Researcher: A leucine on one helix of the target, a bacterial DUF192 domain-containing protein, meets both CDR1 and CDR3 of our starting nanobody.

The target sequence is MTLETSWLSWGEAKLSIEVAFSLEDKLQGLSGRPFLPEDQGLLFLFDPPERAGVGMQGVGFPLSVAFLSDAFKILAFHDLMPDDPEVLVAPQPIRAFLEVNQGWFERKGLQVGDHLAFTEQARWIRPPRRMGFV

The starting nanobody is QVQLVESGGGLVQAGGSLRLSCAASGSLFSILTFGWYRQAPGKQRELVAAIDSGGTTEYADSVKGRFTLSRDNAKNTVYLQMNSLKPEDTAVYYCNVQNRVSYWGQGTQVTVSS

Computed backbone of the complex, before any changes:
Amino acid sequence: MTLETSWLSWGEAKLSIEVAFSLEDKLQGLSGRPFLPEDQGLLFLFDPPERAGVGMQGVGFPLSVAFLSDAFKILAFHDLMPDDPEVLVAPQPIRAFLEVNQGWFERKGLQVGDHLAFTEQARWIRPPRRMGFV
Amino acid sequence: QVQLVESGGGLVQAGGSLRLSCAASGSLFSILTFGWYRQAPGKQRELVAAIDSGGTTEYADSVKGRFTLSRDNAKNTVYLQMNSLKPEDTAVYYCNVQNRVSYWGQGTQVTVSS
Repeated sequence: MTLETSWLSWGEAKLSIEVAFSLEDKLQGLSGRPFLPEDQGLLFLFDPPERAGVGMQGVGFPLSVAFLSDAFKILAFHDLMPDDPEVLVAPQPIRAFLEVNQGWFERKGLQVGDHLAFTEQARWIRPPRRMGFV
Repeated sequence: QVQLVESGGGLVQAGGSLRLSCAASGSLFSILTFGWYRQAPGKQRELVAAIDSGGTTEYADSVKGRFTLSRDNAKNTVYLQMNSLKPEDTAVYYCNVQNRVSYWGQGTQVTVSS
């Protein structure tokens, strides 16, 4: 299994990411991986946006998750532990969620309301259709 | 997305049996991990049973020996056989895909009368 790589940016900072867009890639996520390098993330991308549920099946290390709006604004942060049986459900439809090592968002000074830039997103997401247009 | 259609709930007397079914859409059934959760009024939702893609099952202590979870890859369906039902098994039962992204059914009511 090979995920496409890309990056997210904010100001002059950036994060190397893998992108999970297909259903199969999203179902797999980081399951079965022994670790995630400190400055890498996995972006789960939804088109259309949806109220995604996130579980920790098969992930053996702590993660932090950010829910991202259609404009890639950070809506919320959540910490997930390996044996947590609960599914975390987004409180509203989201374009994406981003997984990183637990504590990473705090270490980088990211806050709810900050915008991330994903300029390559068009490689996956089709332009939205206008109602009634061909 | 994975759509889940649940069936088999209902009213049964204590000591009785029910079989719940959860049919999953799509071509990815073989890689899915499924769980059954239940939620009684005023209680937190709890995991009852789970089955991974290889058929390995786990059960909550409260149901071990009474409930059996199985999967039929040819029919894209998981089954929860519930035997020796007790009034404390009364709850809404939810089928769930427990992969990194998850999907839920709408739930089916199981009511066990004493």

Modeller: That leucine is target L27, with numbering sequential along each chain rather than by an antibody scheme. All structures here are model-generated, and all binding effects are predicted from them, not measured. Each candidate is a mutation of the reference, the best design so far.

Researcher: What does V101W do in CDR3?

Modeller: It underperforms the starting design in silico. Binder V101 nestles against target K26, L27, F44, F46 and F97, while the tryptophan candidate has no reliable pose. This largely hydrophobic pocket probably lacks room for an indole.

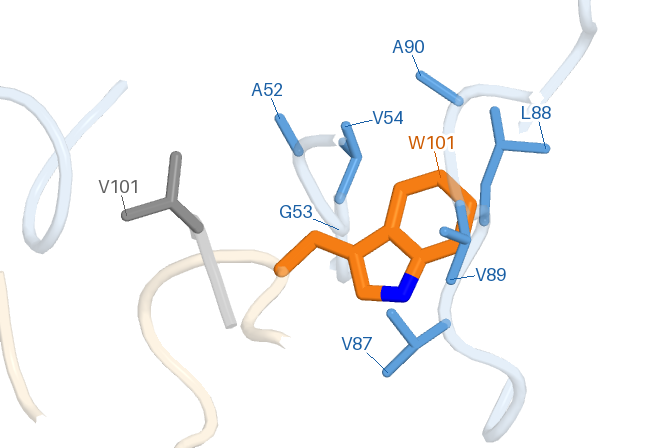
V101W overlaid on the earlier pose near target G53, V54 and V87, with the old side chain gray, the new one orange and target residues blue. In every panel, a dashed line is a polar contact in that particular model; the text counts only contacts that most of the models share.

Researcher: And Y103I, further along that loop?

Modeller: That ranks lower. Binder Y103 rests on target L23, and with isoleucine the model cannot place the nanobody confidently. A broad ring may cover that leucine better than a short branched chain.

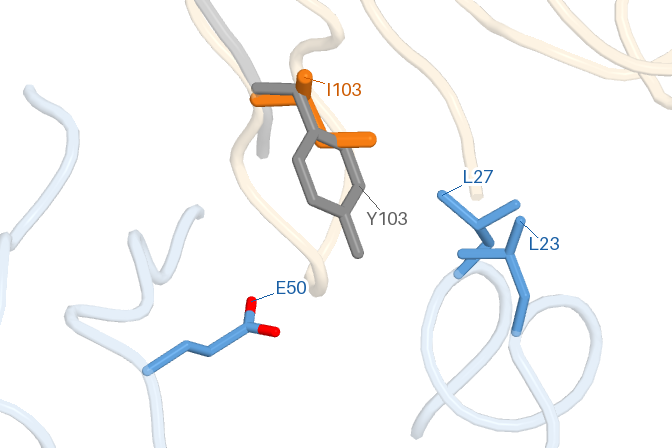
Y103I overlaid on the earlier pose, with target L23, L27 and E50.

Researcher: How does N99Y fare?

Modeller: It scores below the reference. The binder's small, polar N99 lies against target L27, whereas tyrosine leaves the pose uncertain. The ring may be hard to accommodate there.

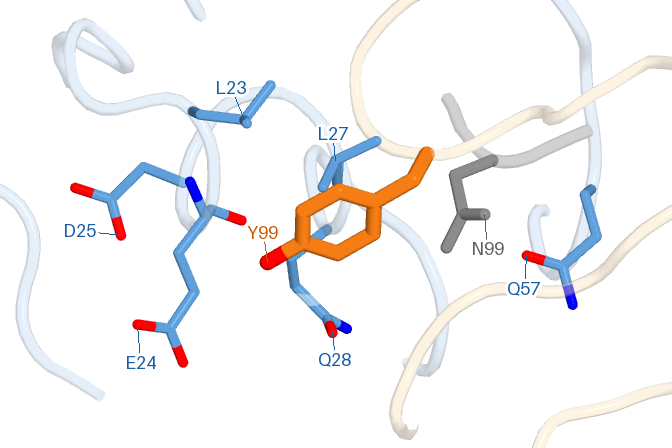
N99Y overlaid on the earlier pose, with target L27, Q28 and Q57.

Researcher: What about Q98R?

Modeller: It far outperforms the reference in silico and takes its place. Binder Q98 only grazes target Q57, but arginine hydrogen-bonds to the backbone of target P85. Its longer reach plausibly lets it donate to a carbonyl that glutamine misses.

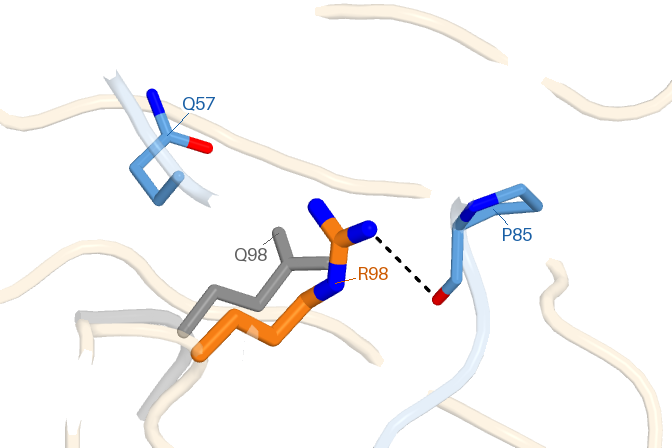
Q98R with target Q57 and P85.

Researcher: With R98 carried forward, what does I31F do in CDR1?

Modeller: It is less likely to bind, by the model. Binder I31 sits against target L27, while phenylalanine merely brushes target E24. A new hydrogen bond from binder Q1 to target E50 apparently does not repay the lost hydrophobic packing.

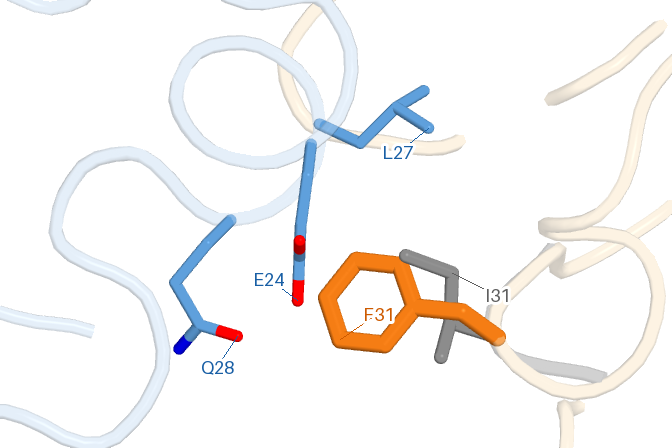
I31F with target E24, L27 and Q28.

Researcher: And L28Q in the same loop?

Modeller: This candidate ranks lower. Binder L28 lies across target L23, E24 and L27, and glutamine keeps just a faint touch on E24, although binder L47 gains contact with target P85. A polar amide seems a poor partner for the helix's leucines.

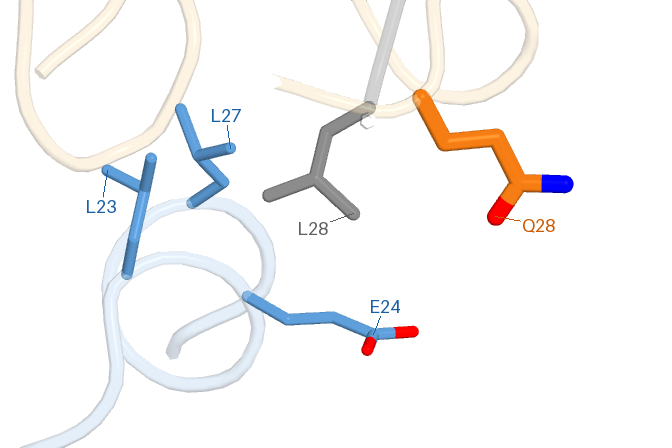
L28Q with target L23, E24 and L27.

Researcher: What happens with N99K?

Modeller: It scores far below the reference. Asparagine's contact with target L27 gives way to an unresolved pose. A long, charged side chain may sit badly beside that leucine.

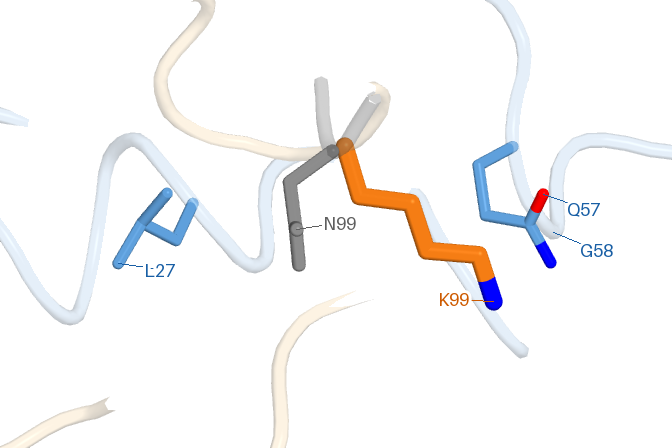
N99K overlaid on the earlier pose, with target L27, Q57 and G58.

Researcher: And N99I?

Modeller: It underperforms by a wide margin in silico. Isoleucine might seem a natural partner for target L27, yet no dependable pose emerges. Since aromatic, charged and aliphatic replacements all lose, I infer that asparagine's compact shape or backbone preferences suit this loop.

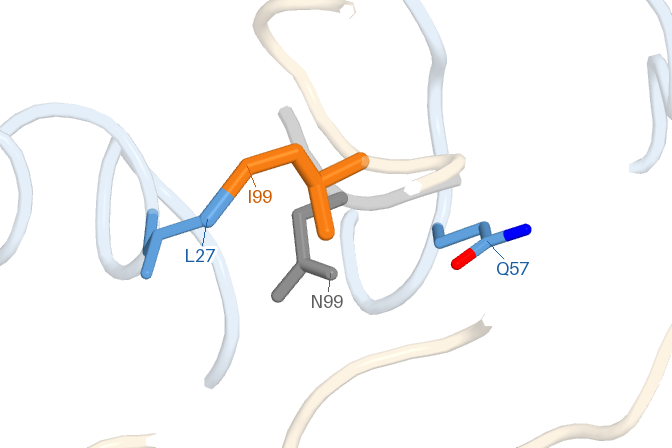
N99I with target L27 and Q57.

Researcher: What does R100Y do?

Modeller: It is much less likely to bind, by the model. Binder R100 makes backbone-to-backbone hydrogen bonds with target L27 and G55, packs among L27, Q28, G29, F44 and V59, and forms a salt bridge with E99. Tyrosine yields no trustworthy pose, perhaps because a rigid ring cannot follow arginine's path.

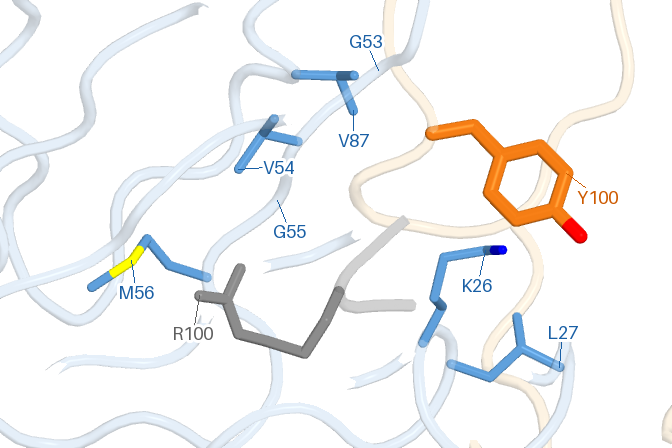
R100Y overlaid on the earlier pose, with target L27, G55 and M56.

Researcher: How about L32I in CDR1?

Modeller: It ranks about level, and the reference stays. Binder position 32 loosens its hold on target L27, while binder I31 gains contact with target E24 and binder L47 with target P85. These shifts may roughly cancel.

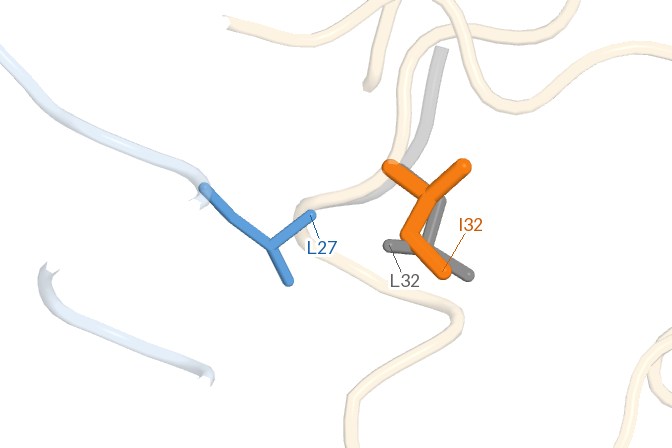
L32I with target L27.

Researcher: And V97A, at the base of CDR3?

Modeller: That scores far below the reference. Binder V97 hardly reaches target L27, yet alanine leaves the pose in doubt. So slight a contact does not explain the drop; valine may support the loop's shape.

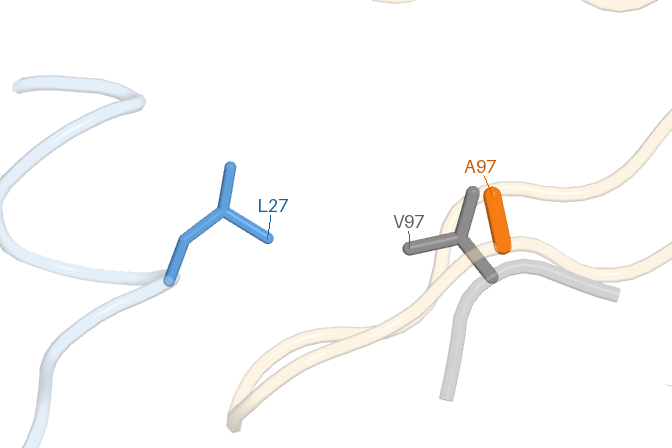
V97A with target L27.

Researcher: Where does R100W land?

Modeller: It ranks much lower. Arginine's hydrogen bonds and its salt bridge to target E99 are replaced by no settled arrangement. As with tyrosine, a bulky ring probably fits this recess poorly.

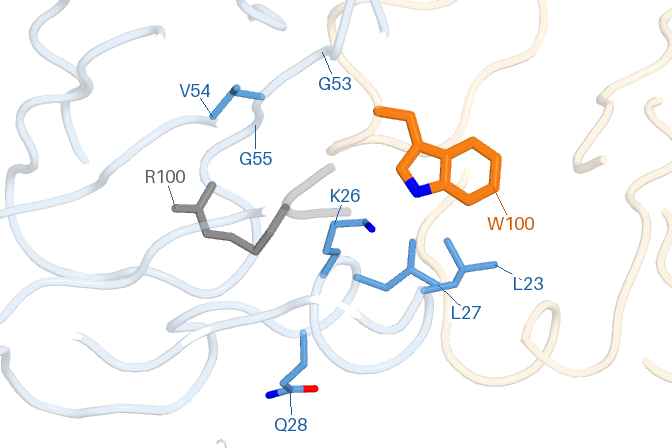
R100W overlaid on the earlier pose, with target L27, Q28 and G55.

Researcher: What about T33N in CDR1?

Modeller: It outperforms the reference in silico and replaces it. Threonine and asparagine both lean on target Q57, so the contacts do not explain the gain. An amide may simply suit that polar neighbour better.

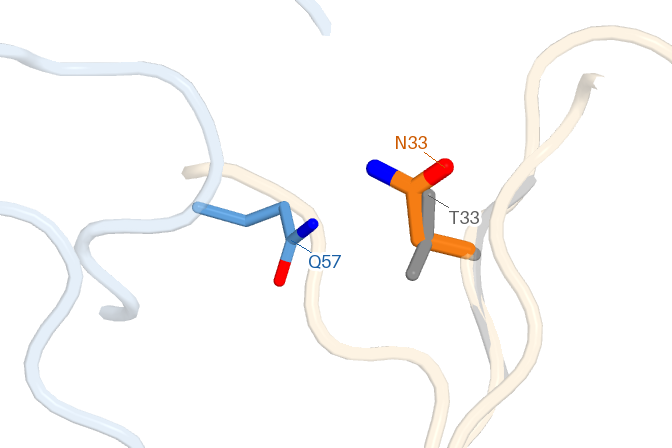
T33N with target Q57.

Researcher: With R98 and N33 in place, how does L28I do?

Modeller: It scores below the reference. Isoleucine keeps target L27 but loses L23 and E24, which leucine also covers. Taken with the glutamine result, this suggests that spanning the helix takes leucine's shape as well as its hydrophobicity.

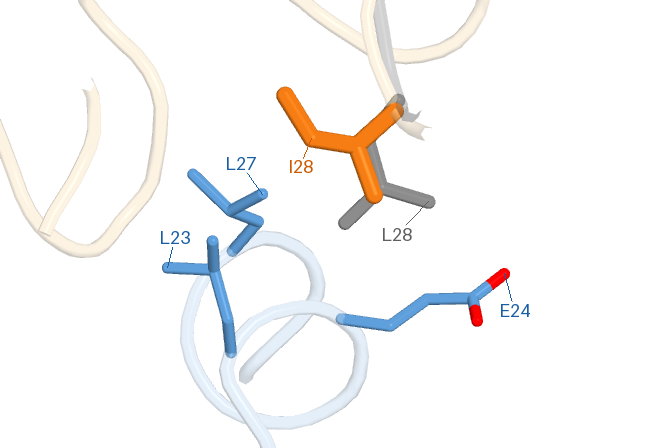
L28I with target L23, E24 and L27.

Researcher: And R100I?

Modeller: It is far less likely to bind, by the model. No convincing pose replaces arginine's network around target L27, G55 and E99. Isoleucine branches next to the backbone and has no polar tip, and either feature could be at fault.

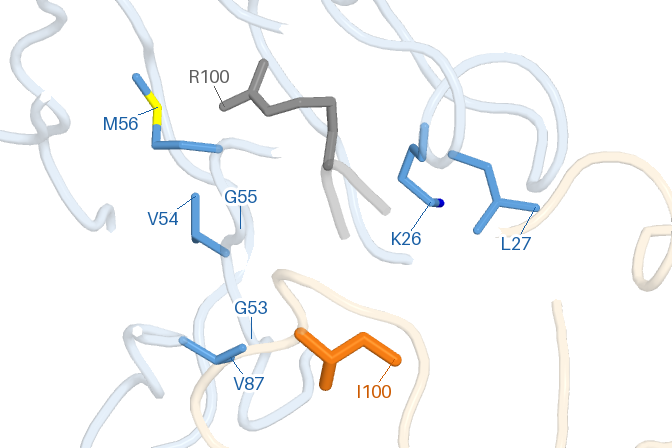
R100I overlaid on the earlier pose, with target L27, G55 and M56.

Researcher: What does Y103T do?

Modeller: It underperforms heavily in silico. Tyrosine covers target L23, whereas threonine holds no lasting contact with the target. Both short, branched replacements lose here, which points to a need for reach and surface area.

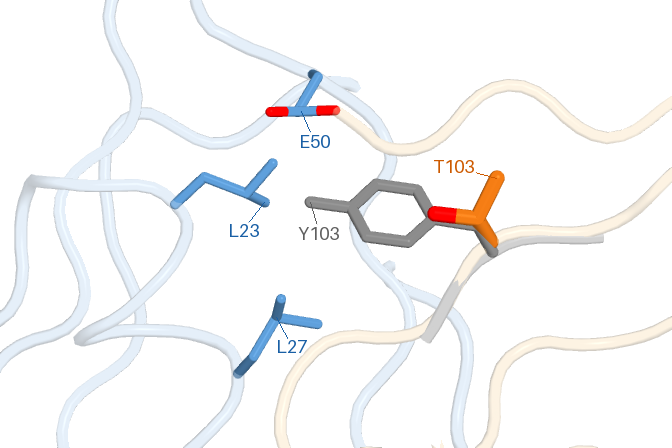
Y103T with target L23, L27 and E50.

Researcher: And R100Q?

Modeller: It ranks far higher and becomes the reference. Glutamine keeps arginine's bonds to the target's L27 and G55 backbone and its packing on Q28, G29, F44 and V59. It trades the E99 salt bridge for a hydrogen bond and adds one to the backbone of target L30. A slender chain with a polar tip therefore seems to matter more than charge.

Around it, binder R98 pairs backbones with target Q57, and binder N99 bonds to the backbone of target L27. Binder S102 shifts from target V87 to V54, and binder V101 loses target F44 and F97. This resettling may contribute too.

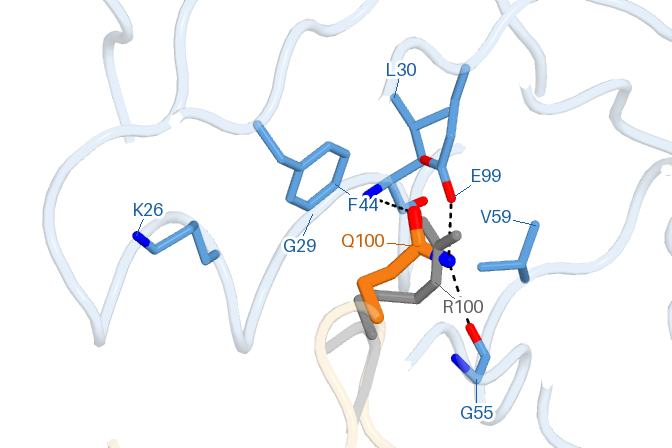
R100Q with target L30, F44, G55 and E99.

Researcher: Which design is best overall?

Modeller: The one combining Q98R, T33N and R100Q. It far outperforms the start in silico, with a confidently predicted interface.

Its sequence is QVQLVESGGGLVQAGGSLRLSCAASGSLFSILNFGWYRQAPGKQRELVAAIDSGGTTEYADSVKGRFTLSRDNAKNTVYLQMNSLKPEDTAVYYCNVRNQVSYWGQGTQVTVSS

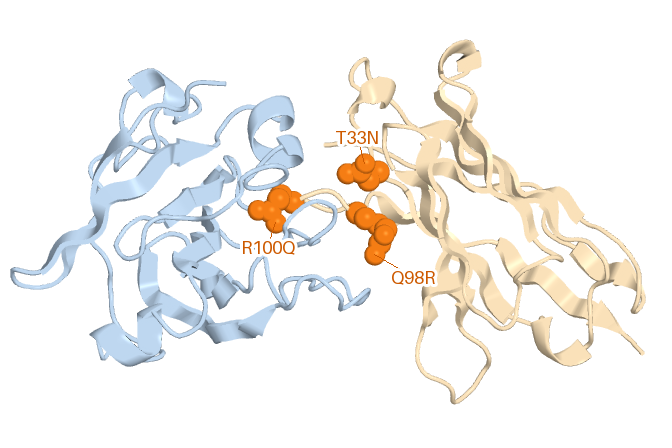
The whole final complex, with the target pale blue, the binder pale orange and the side chains that differ from the start as orange spheres.

Researcher: So what does this target want from a binder?

Modeller: The predictions favor hydrophobic cover for the helix bearing target L23 and L27. The binder supplies it with leucine at 28, isoleucine at 31, leucine or isoleucine at 32 and tyrosine at 103.

They also favor a CDR3 whose backbone hydrogen-bonds to target K26, L27, G53, G55 and Q57. Binder position 100 does best with glutamine, slim and polar, reaching target E99 and the L30 backbone. Beside it belong a compact asparagine at 99 and a valine at 101, against target L27 and F46. Binder R98 and N33 are preferred near target Q57; in the final model R98 bonds to Q57, while binder Y37 bonds to the P85 backbone.

The changes to avoid in the binder, by these predictions, are aromatic rings at 31 and 99 to 101, isoleucine at 28, 99 or 100, lysine at 99, glutamine at 28, and smaller side chains at 97 or 103.